# What AMIN-like domain-containing protein asks of a nanobody

Target, AMIN-like domain-containing protein from *Streptomyces*: MPTARRALARFVAPAATALLATLVAAPAASAMPAGTIVETCDNICIDGVRAATHDGYDRIVFDLGTGTLPQVSITQSASPGYGMPSGETKNLAITGSSYLFAEFSPARAGDYAETNPVVKPFSLPTVKGVQYLYEQHSQPGFGISLNGPISRYNVFTLTSPNRVVIDIYR

Starting nanobody, numbered sequentially along its chain: EVQLVESGGGLVQAGGSLRLSCAASGSLSGVLGMGWYRQAPGKQRVVVASIYSTGVTFYSNSVKGRFTISRDNAKNTVYLQMNSLKPEDTAVYYCWLLKDSGSEYWGQGTQVTVSS

This is the structural model for those sequences.
């Protein structure tokens, strides 16, 4: 019964052909992962944002650290403008036809602005980009620039790992 | 491919000023923004300032009011004017470029050393 394992040792000769397949993957695997730094925040950290297109909608995912999931408030706007705590008005860097402004409460941006680009373009059919705005009173905010008018969208949370998801339908 | 070349780093006394320059060349279609990151010894690379094609700027809290980012679109060059320098500003400063595709490009870095 244990002698079958010695027959597998002679299997080493075919492994040379498998090594050719692994060389193709190595350059892509060397890319630095965005948002790999996870810190403990008072409530929960927002570690990163990613997006992808799906059949009938674009999905934005906010990757969160450990902690209690926040409430998410969405404001719709026709303008790229937003107010700063200073009273200054600023514009999103990526302009579109319409905008969603998302505020997480309570949550912390933590090191988000140091470890992620503040402005993330996605160039998807609906989602043009996502931009970190600022945090005040444990309420970090993001602006979302869209192609086309605001249609139906859905906001929900997931666990394992913690995430906030925004689906924006066409 | 994009190449980024930094210049203007050096040694300066606390309270002094430096001006960094970063010239971009190569495949420059679709540039969304440019900026500066810095890395102190034993620390992670963090953003200092960025400027986007719409003119929108961002500054980290540690440099706000002391540093000014600007660009010359004709030369594809971004500048960082650094005033009121502190020993804590000592780092390697990296030029950074972001395309609307999400691709990022980095310069080789320029040393800034602020002595007390």
């Amino acid at each position: 019964m244990p002698t079958a394992r010695r027959a597998l040792a002679r299997f080493v000769a075919p492994a040379a052909t498998a090594l050719l397949a692994t060389l193709v993957a190595a350059p892509a695997a060397s890319a630095m992962p965005a948002g790999t730094i996870v810190e403990t925040c008072d409530n929960i950290c927002i570690d990163g944002v990613r997006a992808a297109t799906h059949d009938g909608y674009d999905r934005i995912v906010f990757d969160l650290g450990t902690g209690t999931l926040p409430q998410v408030s969405i404001t719709q706007s026709a303008s790229p403008g937003y107010g700063m705590p200073s009273g200054e008005t600023k514009n999103l860097a990526i302009t579109g036809s319409s905008y969603l402004f998302a505020e997480f409460s309570p949550a912390r941006a933590g090191d988000y602005a140091e470890t992620n680009p503040v402005v993330k373009p996605f160039s998807l059919p609906t989602v043009k980009g996502v931009q970190y705005l600022y945090e005040q009173h444990s309420q970090p905010g993001f602006g979302i620039s869209l192609n086309g008018p605001i249609s139906r969208y859905n906001v929900f949370t997931l666990t394992s790992p913690n995430r906030v998801v925004i689906d924006i339908y066409r | 491919e994009v190449q980024l070349v930094e210049s203007g780093g050096g040694l300066v006394q606390a309270g002094g000023s430096l001006r960094l320059s970063c010239a971009a060349s190569g495949s420059l279609s679709g540039v969304l923004g440019m900026g500066w990151y810095r890395q102190a010894p034993g620390k992670q690379r963090v953003v200092v300032a960025s400027i986007y094609s719409t003119g929108v700027t961002f500054y980290s809290n540690s440099v706000k009011g002391r540093f000014t980012i600007s660009r010359d679109n004709a030369k594809n060059t971004v500048y960082l004017q650094m005033n009121s320098l502190k020993p804590e500003d000592t780092a390697v400063y990296y030029c950074w470029l972001l395309k609307d595709s999400g691709s990022e490009y980095w310069g080789q870095g320029t040393q800034v050393t602020v002595s007390s």

Every structure and every outcome below is computed, each effect being read from how the modelled interface of one design compares with that of another; nothing here has been measured.

## The third loop, beside P121 and P117

What happens when G102P + E104I enters the binder's third loop (CDR3)?

Predicted binding is much weaker, so the starting nanobody remains the working design. Before the change, G102 only grazes the target's P121, and E104 only grazes P117. Afterwards the model can't place either new side chain with confidence. Proline is far stiffer than glycine, which may disturb the loop, but the mutations arrive together and neither can be singled out.

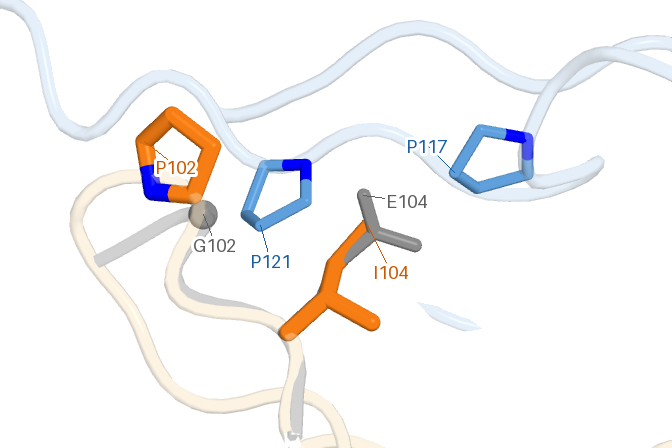
Close-up of G102P + E104I laid onto the earlier pose, with the old side chains gray, the new ones orange and the target's P117 and P121 blue. Here and below, any dashes link polar atoms that lie close in one sampled model; some don't hold up in repeat predictions, and the text doesn't count them.

## The second loop, over A93 and V118

Y52 sits in the second loop (CDR2), against the target's A93 and V119. Can a larger aromatic ring, Y52W, take its place?

The mutant is predicted to destabilize the complex severely, and Y52 stays. Tyrosine rests on both target residues in the working design, whereas tryptophan has no reliable position in the model. Since both side chains are aromatic, an aromatic ring alone is probably not enough here; tryptophan's extra bulk may be a poor fit.

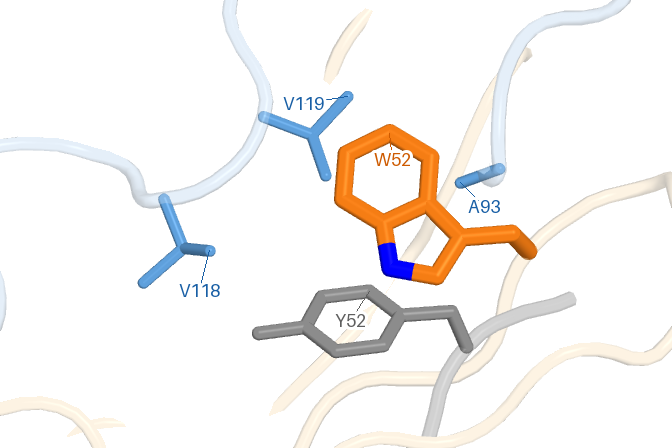
Close-up of Y52W, with the target's A93, V118 and V119.

Two positions along the same loop, T54 lies against the target's A93. What does a negative charge do there, as T54D?

It is expected to hurt binding badly, and the mutation is dropped. Threonine makes a small contact with A93, while the aspartate can't be placed confidently. A likely reason is that a charged side chain gains little from sitting beside alanine, which is small and nonpolar.

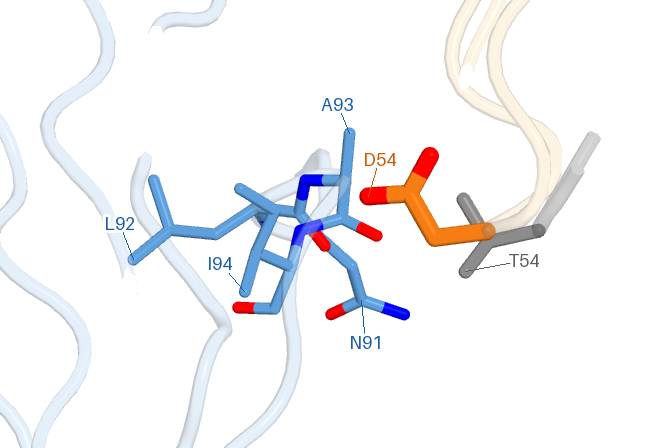
Close-up of T54D laid onto the earlier pose, with the target's N91, L92, A93 and I94.

F58, still in the second loop, covers the target's A113 and V118. How does the binder fare with a polar side chain instead, F58Q?

Predicted affinity rises, and Q58 joins the working design. Phenylalanine offers only nonpolar contact. The glutamine side chain hydrogen-bonds to the backbone of A113, N116 and V118 and still lies against V118. Those new bonds plausibly account for the gain. The pose also shifts: L32 reaches V119, Y52 trades A93 for V118, and N61 forms a backbone hydrogen bond to E114, while V46 loses its contact with E114.

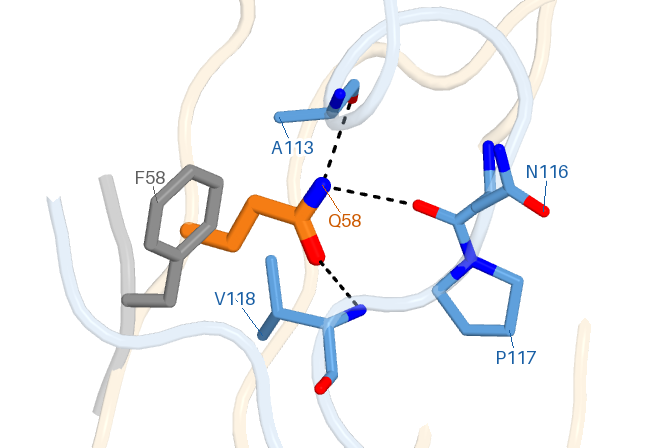
Close-up of F58Q, with the target's A113, N116, P117 and V118.

## The first loop, beside I94

In the first loop (CDR1), L32 nestles among the target's I94, V119 and P121. What if it becomes polar, as L32N?

Binding is predicted to diminish sharply, so L32 is kept. Asparagine holds on to I94 but loses V119 and P121. The binder also resettles: V47 gives up its contact and backbone hydrogen bond with E114 and moves to P117, while Y52 leaves V118 for A93 and I94. The simplest inference is that a polar side chain suits this nonpolar surface less well than leucine does.

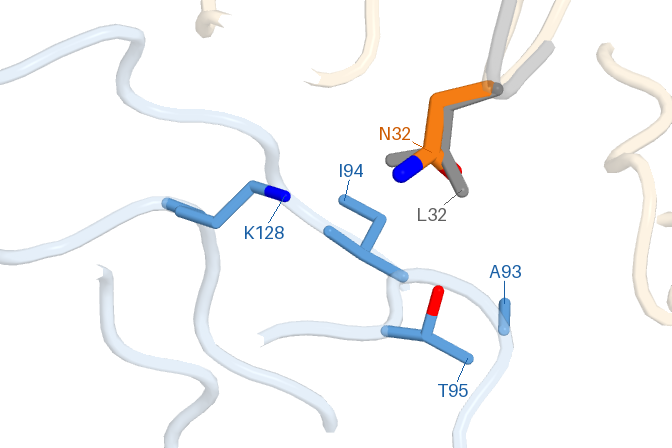
Close-up of L32N, with the old binder laid onto the new pose and the target's A93, I94, T95 and K128.

## The second and third loops together

Y52 now touches the target's V118 and V119, and L98 in the third loop touches P121. What does the double mutant Y52S + L98F do?

Predicted binding falls a long way, and neither mutation is carried forward. The model loses confidence in both new side chains. Serine is much smaller than tyrosine and would leave less surface to cover the valines, which may matter. Still, the pair can't show how much of the loss belongs to L98F.

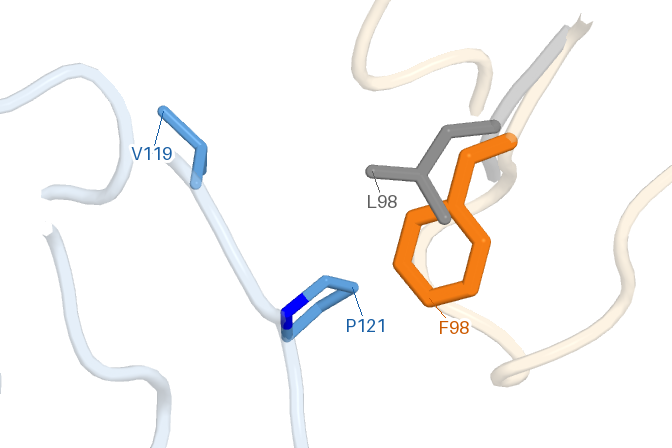
Close-up of L98F from this double mutant, laid onto the earlier pose, with the target's V119 and P121.

Could a long, positively charged side chain serve at the same spot, as Y52K?

The computed effect is again a large loss, and Y52 stays in the working design. Tyrosine's contacts with V118 and V119 give way to a lysine with no dependable placement. Here the mutation stands alone, so the loss belongs to position 52. Lysine's charge probably finds little to reward it beside two valines.

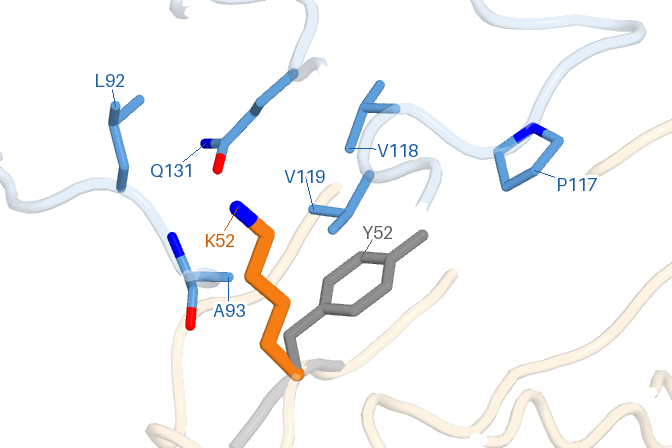
Close-up of Y52K laid onto the earlier pose, with the target's L92, A93, P117, V118, V119 and Q131.

Back at position 54, where threonine touches only A93, what does a large aromatic side chain bring, as T54Y?

It is predicted to boost binding, and Y54 becomes part of the working design. The tyrosine spans the target's N91, A93 and T95, and the broader contact of a bigger side chain likely helps. L32, S53 and V56 also come to rest on A93. V47 loses its backbone hydrogen bond with E114, evidently without cancelling the gain.

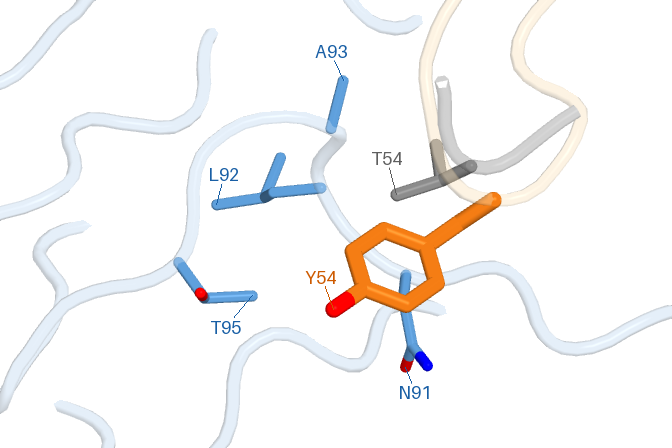
Close-up of T54Y, with the target's N91, L92, A93 and T95.

L98 rests on the target's P121, with K99 just skimming the same residue. What follows from L98I + K99P?

The complex is predicted to be strongly destabilized, and the working design is unchanged. Oddly, the mutated positions look much as before: I98 still rests on P121 and P99 still skims it. The differences lie elsewhere. D100 loses its backbone hydrogen bond to S123 and N61 its contact with E114, though V47 regains a backbone bond there. Proline's rigidity may have disturbed the loop next to D100, but the two mutations aren't separated.

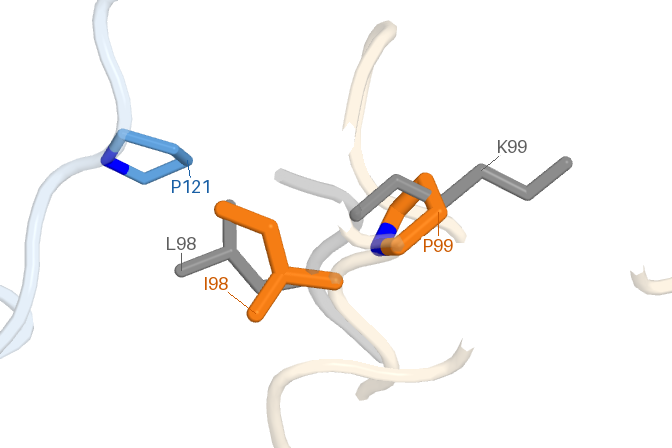
Close-up of L98I + K99P, with the old binder laid onto the new pose and the target's P121.

How does the binder respond to a triple change across both loops, Y52I + V56E + D100P?

Predicted affinity drops heavily, and all three mutations are set aside. In the working design, Y52 covers V118 and V119, V56 touches A93 and Q131, and the backbone of D100 bonds to S123. None of the replacements has a trustworthy position. Y52 is a reasonable suspect, because replacing it alone has already proved costly in the model, but the blame can't be divided.

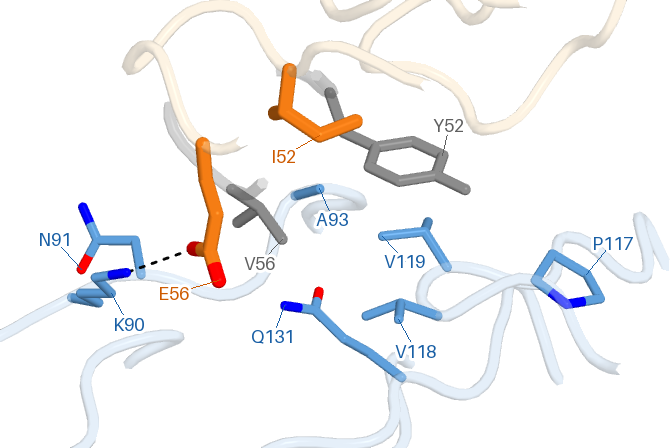
Close-up of Y52I + V56E from this triple mutant, with the target's K90, N91, A93, P117, V118, V119 and Q131.

## The second loop and its edge near E114

Y59 sits at the edge of the second loop, brushing the target's E114. Does it matter if the ring is removed, as Y59I?

Predicted binding is essentially unchanged, and with nothing gained, Y59 is retained. Isoleucine makes no steady contact with the target, but tyrosine made very little. Nearby, V47 gains a backbone hydrogen bond with E114 as N61 loses its own bond and contact there. These changes may roughly offset each other.

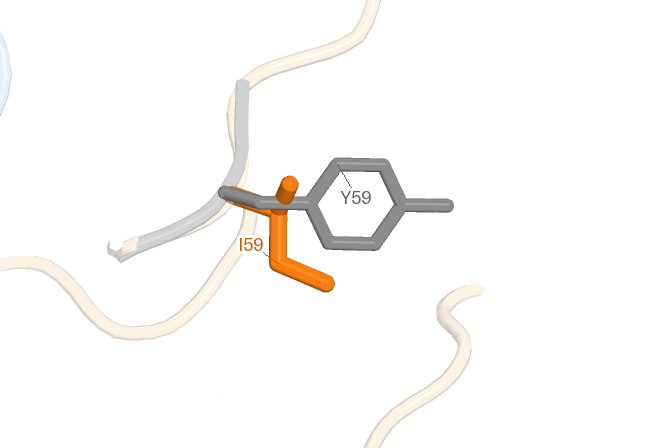
Close-up of Y59I, where no target residue is close enough to be drawn.

With Q58 and Y54 now in place, how does the binder take Y52W?

Badly: the mutation is again predicted to weaken binding by a large margin, and it is not adopted. Y52 lies on V118 and V119, and the tryptophan once more lacks a confident position. The two neighboring mutations evidently don't make the larger ring acceptable, which fits the idea that its size is a problem.

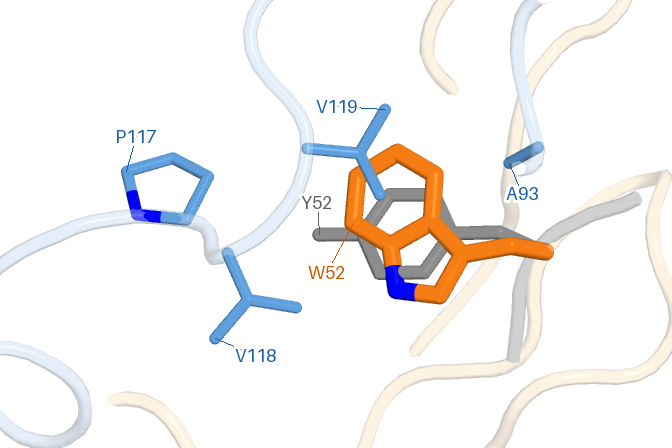
Close-up of Y52W laid onto the earlier pose, with the target's A93, P117, V118 and V119.

What becomes of the binder with Y54F + Y59R + L98F?

The mutant is expected to bind far less well, so the working design stands. Before the change, Y54 spans N91, A93 and T95, Y59 brushes E114, and L98 rests on P121. Afterwards none of these positions is modelled confidently. Y54F removes only a hydroxyl group, yet whether that small loss matters can't be told from a triple mutant.

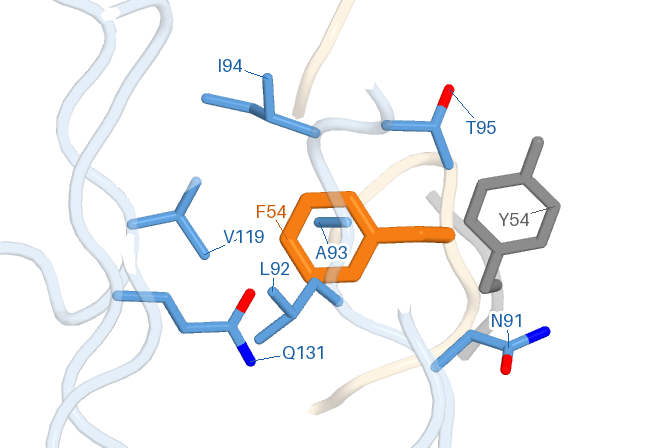
Close-up of Y54F from this triple mutant, laid onto the earlier pose, with the target's N91, L92, A93, I94, T95, V119 and Q131.

Q58 hydrogen-bonds to the target's backbone at A113, N116 and V118 and lies against P117 and V118. Can a nonpolar side chain of similar size, Q58L, stand in for it?

Binding is predicted to be much weaker, and Q58 remains. Leucine can fill space, but its side chain cannot form hydrogen bonds, and the model finds no confident place for it. Because this is a single mutation, it supports the inference that glutamine's polar group is what earns its place.

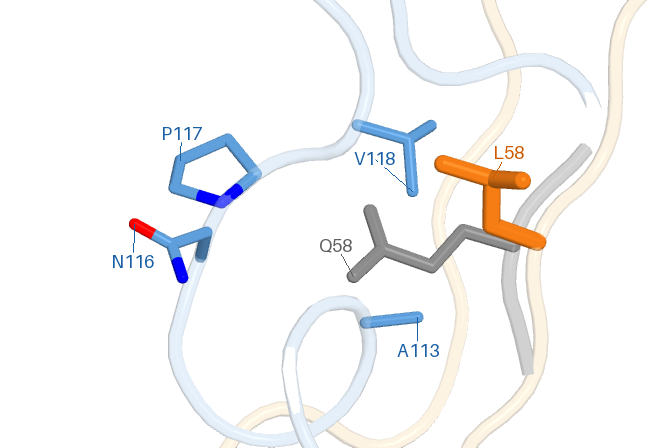
Close-up of Q58L laid onto the earlier pose, with the target's A113, N116, P117 and V118.

What if Y52 shrinks to a small side chain that keeps a hydroxyl group, as Y52T?

The model predicts a large loss of affinity, and tyrosine is kept. Its contacts with V118 and V119 are replaced by a threonine of uncertain placement. The hydroxyl by itself is apparently not enough; threonine probably has too little surface to do tyrosine's work.

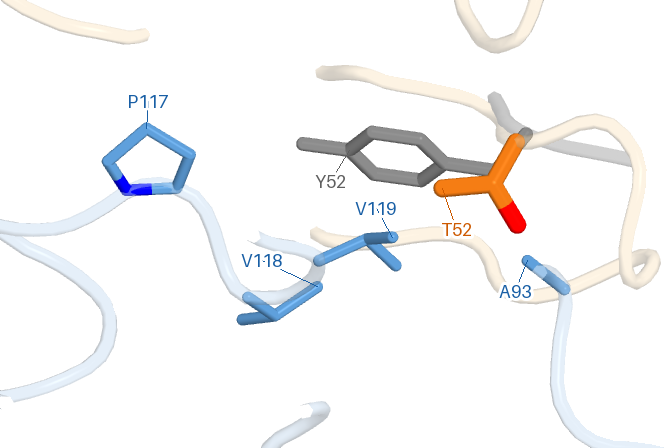
Close-up of Y52T laid onto the earlier pose, with the target's A93, P117, V118 and V119.

S53 in the second loop touches A93, and the backbone of D100 in the third bonds to S123. What do slightly longer side chains do at both places, as S53N + D100E?

Predicted binding is stronger, and N53 and E100 both enter the working design. The contacts hardly explain it: N53 still touches A93, and the backbone of E100 still bonds to S123. Nor can the gain be assigned to one mutation or the other.

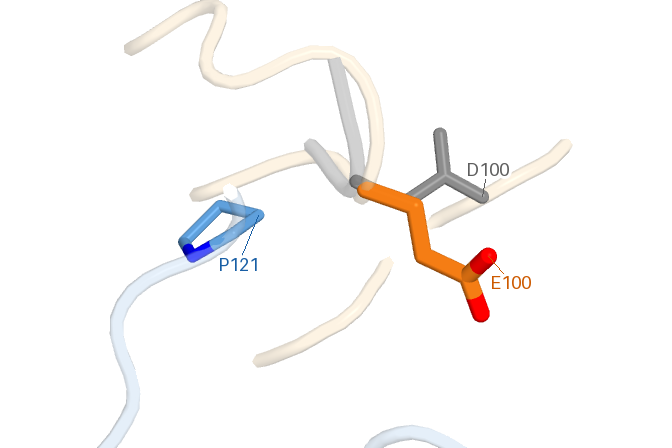
Close-up of D100E from this double mutant, with the target's P121.

How does the second loop fare with N53S + V56N + Q58F?

The complex is predicted to be far less stable, and the working design is left as it was. N56 does gain a hydrogen bond to the backbone of N91, and F58 covers A113 and V118. But Q58's bonds to the target's backbone disappear, S53 only skims A93, Y54 loses N91, and N61 lets go of E114. New contacts from S60 to E114 and from W96 to P117, plus a V47 backbone bond to E114, don't make up the difference. Losing the polar side chain at 58 probably contributes, though the trio can't prove it.

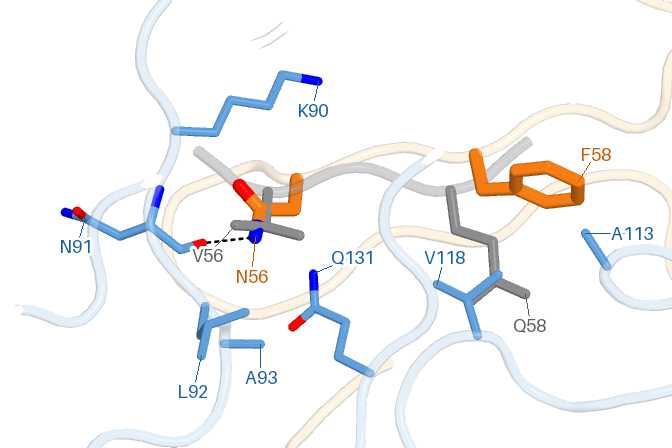
Close-up of V56N + Q58F from this triple mutant, with the target's K90, N91, L92, A93, A113, V118 and Q131.

## All three loops

What does a change in each stretch bring, with L32I + Y59F + L98S?

The mutant is predicted to stabilize the complex, and all three mutations are carried forward. At the mutated positions, contact actually thins: I32 keeps I94 and P121 but loses A93 and V119, S98 merely skims P121, and F59 still brushes E114. The gains appear elsewhere as the pose shifts. N53 hydrogen-bonds to the backbone of A93, and E100 gives up its backbone bond to S123, touches I94 and forms a salt bridge with K128. That pairing of opposite charges is a plausible source of the improvement, but no single mutation can claim it.

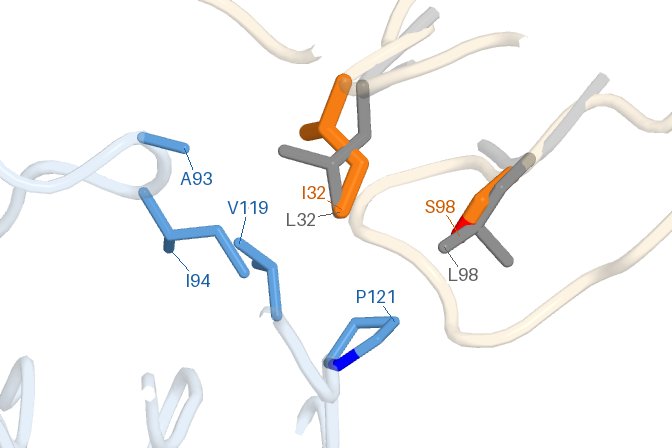
Close-up of L32I + L98S from this triple mutant, with the target's A93, I94, V119 and P121.

This last mutant is the best design overall, and its predicted binding is far stronger than that of the starting nanobody. It carries L32I, S53N, T54Y, F58Q, Y59F, L98S and D100E.

Final design: EVQLVESGGGLVQAGGSLRLSCAASGSLSGVIGMGWYRQAPGKQRVVVASIYNYGVTQFSNSVKGRFTISRDNAKNTVYLQMNSLKPEDTAVYYCWLSKESGSEYWGQGTQVTVSS

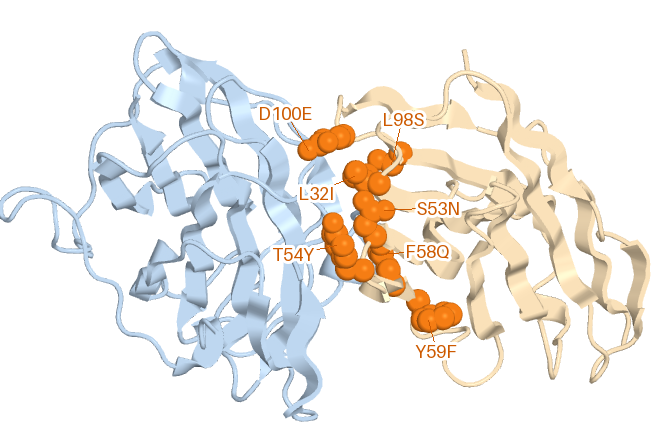
The whole final complex, with the target pale blue, the binder pale orange and the side chains that differ from the start shown as orange spheres.

## What this target wants from a binder

Which positions carry the interface? The predictions favor the second loop above all. Position 52 wants tyrosine, over V118 and V119: tryptophan, lysine and threonine each cost a great deal alone, and serine and isoleucine appear only in losing combinations. Position 58 wants a polar side chain that can hydrogen-bond to the backbone around A113, N116 and V118; glutamine does this, and leucine does not. Position 54 favors a large aromatic side chain across N91, A93 and T95, and a negative charge there is best avoided.

What should the other loops offer? Position 32 favors a nonpolar side chain near I94 and P121. Leucine and isoleucine both appear in favorable designs, while asparagine is costly. At position 100, glutamate can pair with K128, though its benefit is never isolated. Position 98 tolerates serine in the best design, so a large side chain there doesn't seem essential.

Where is the evidence thin? Position 59 appears forgiving, since isoleucine changes nothing and phenylalanine sits in the best design, but arginine is untested alone. Asparagine at 53 is promising, yet it too arrives in company. Prolines in the third loop occur only in losing combinations, which is a reason for caution rather than a rule.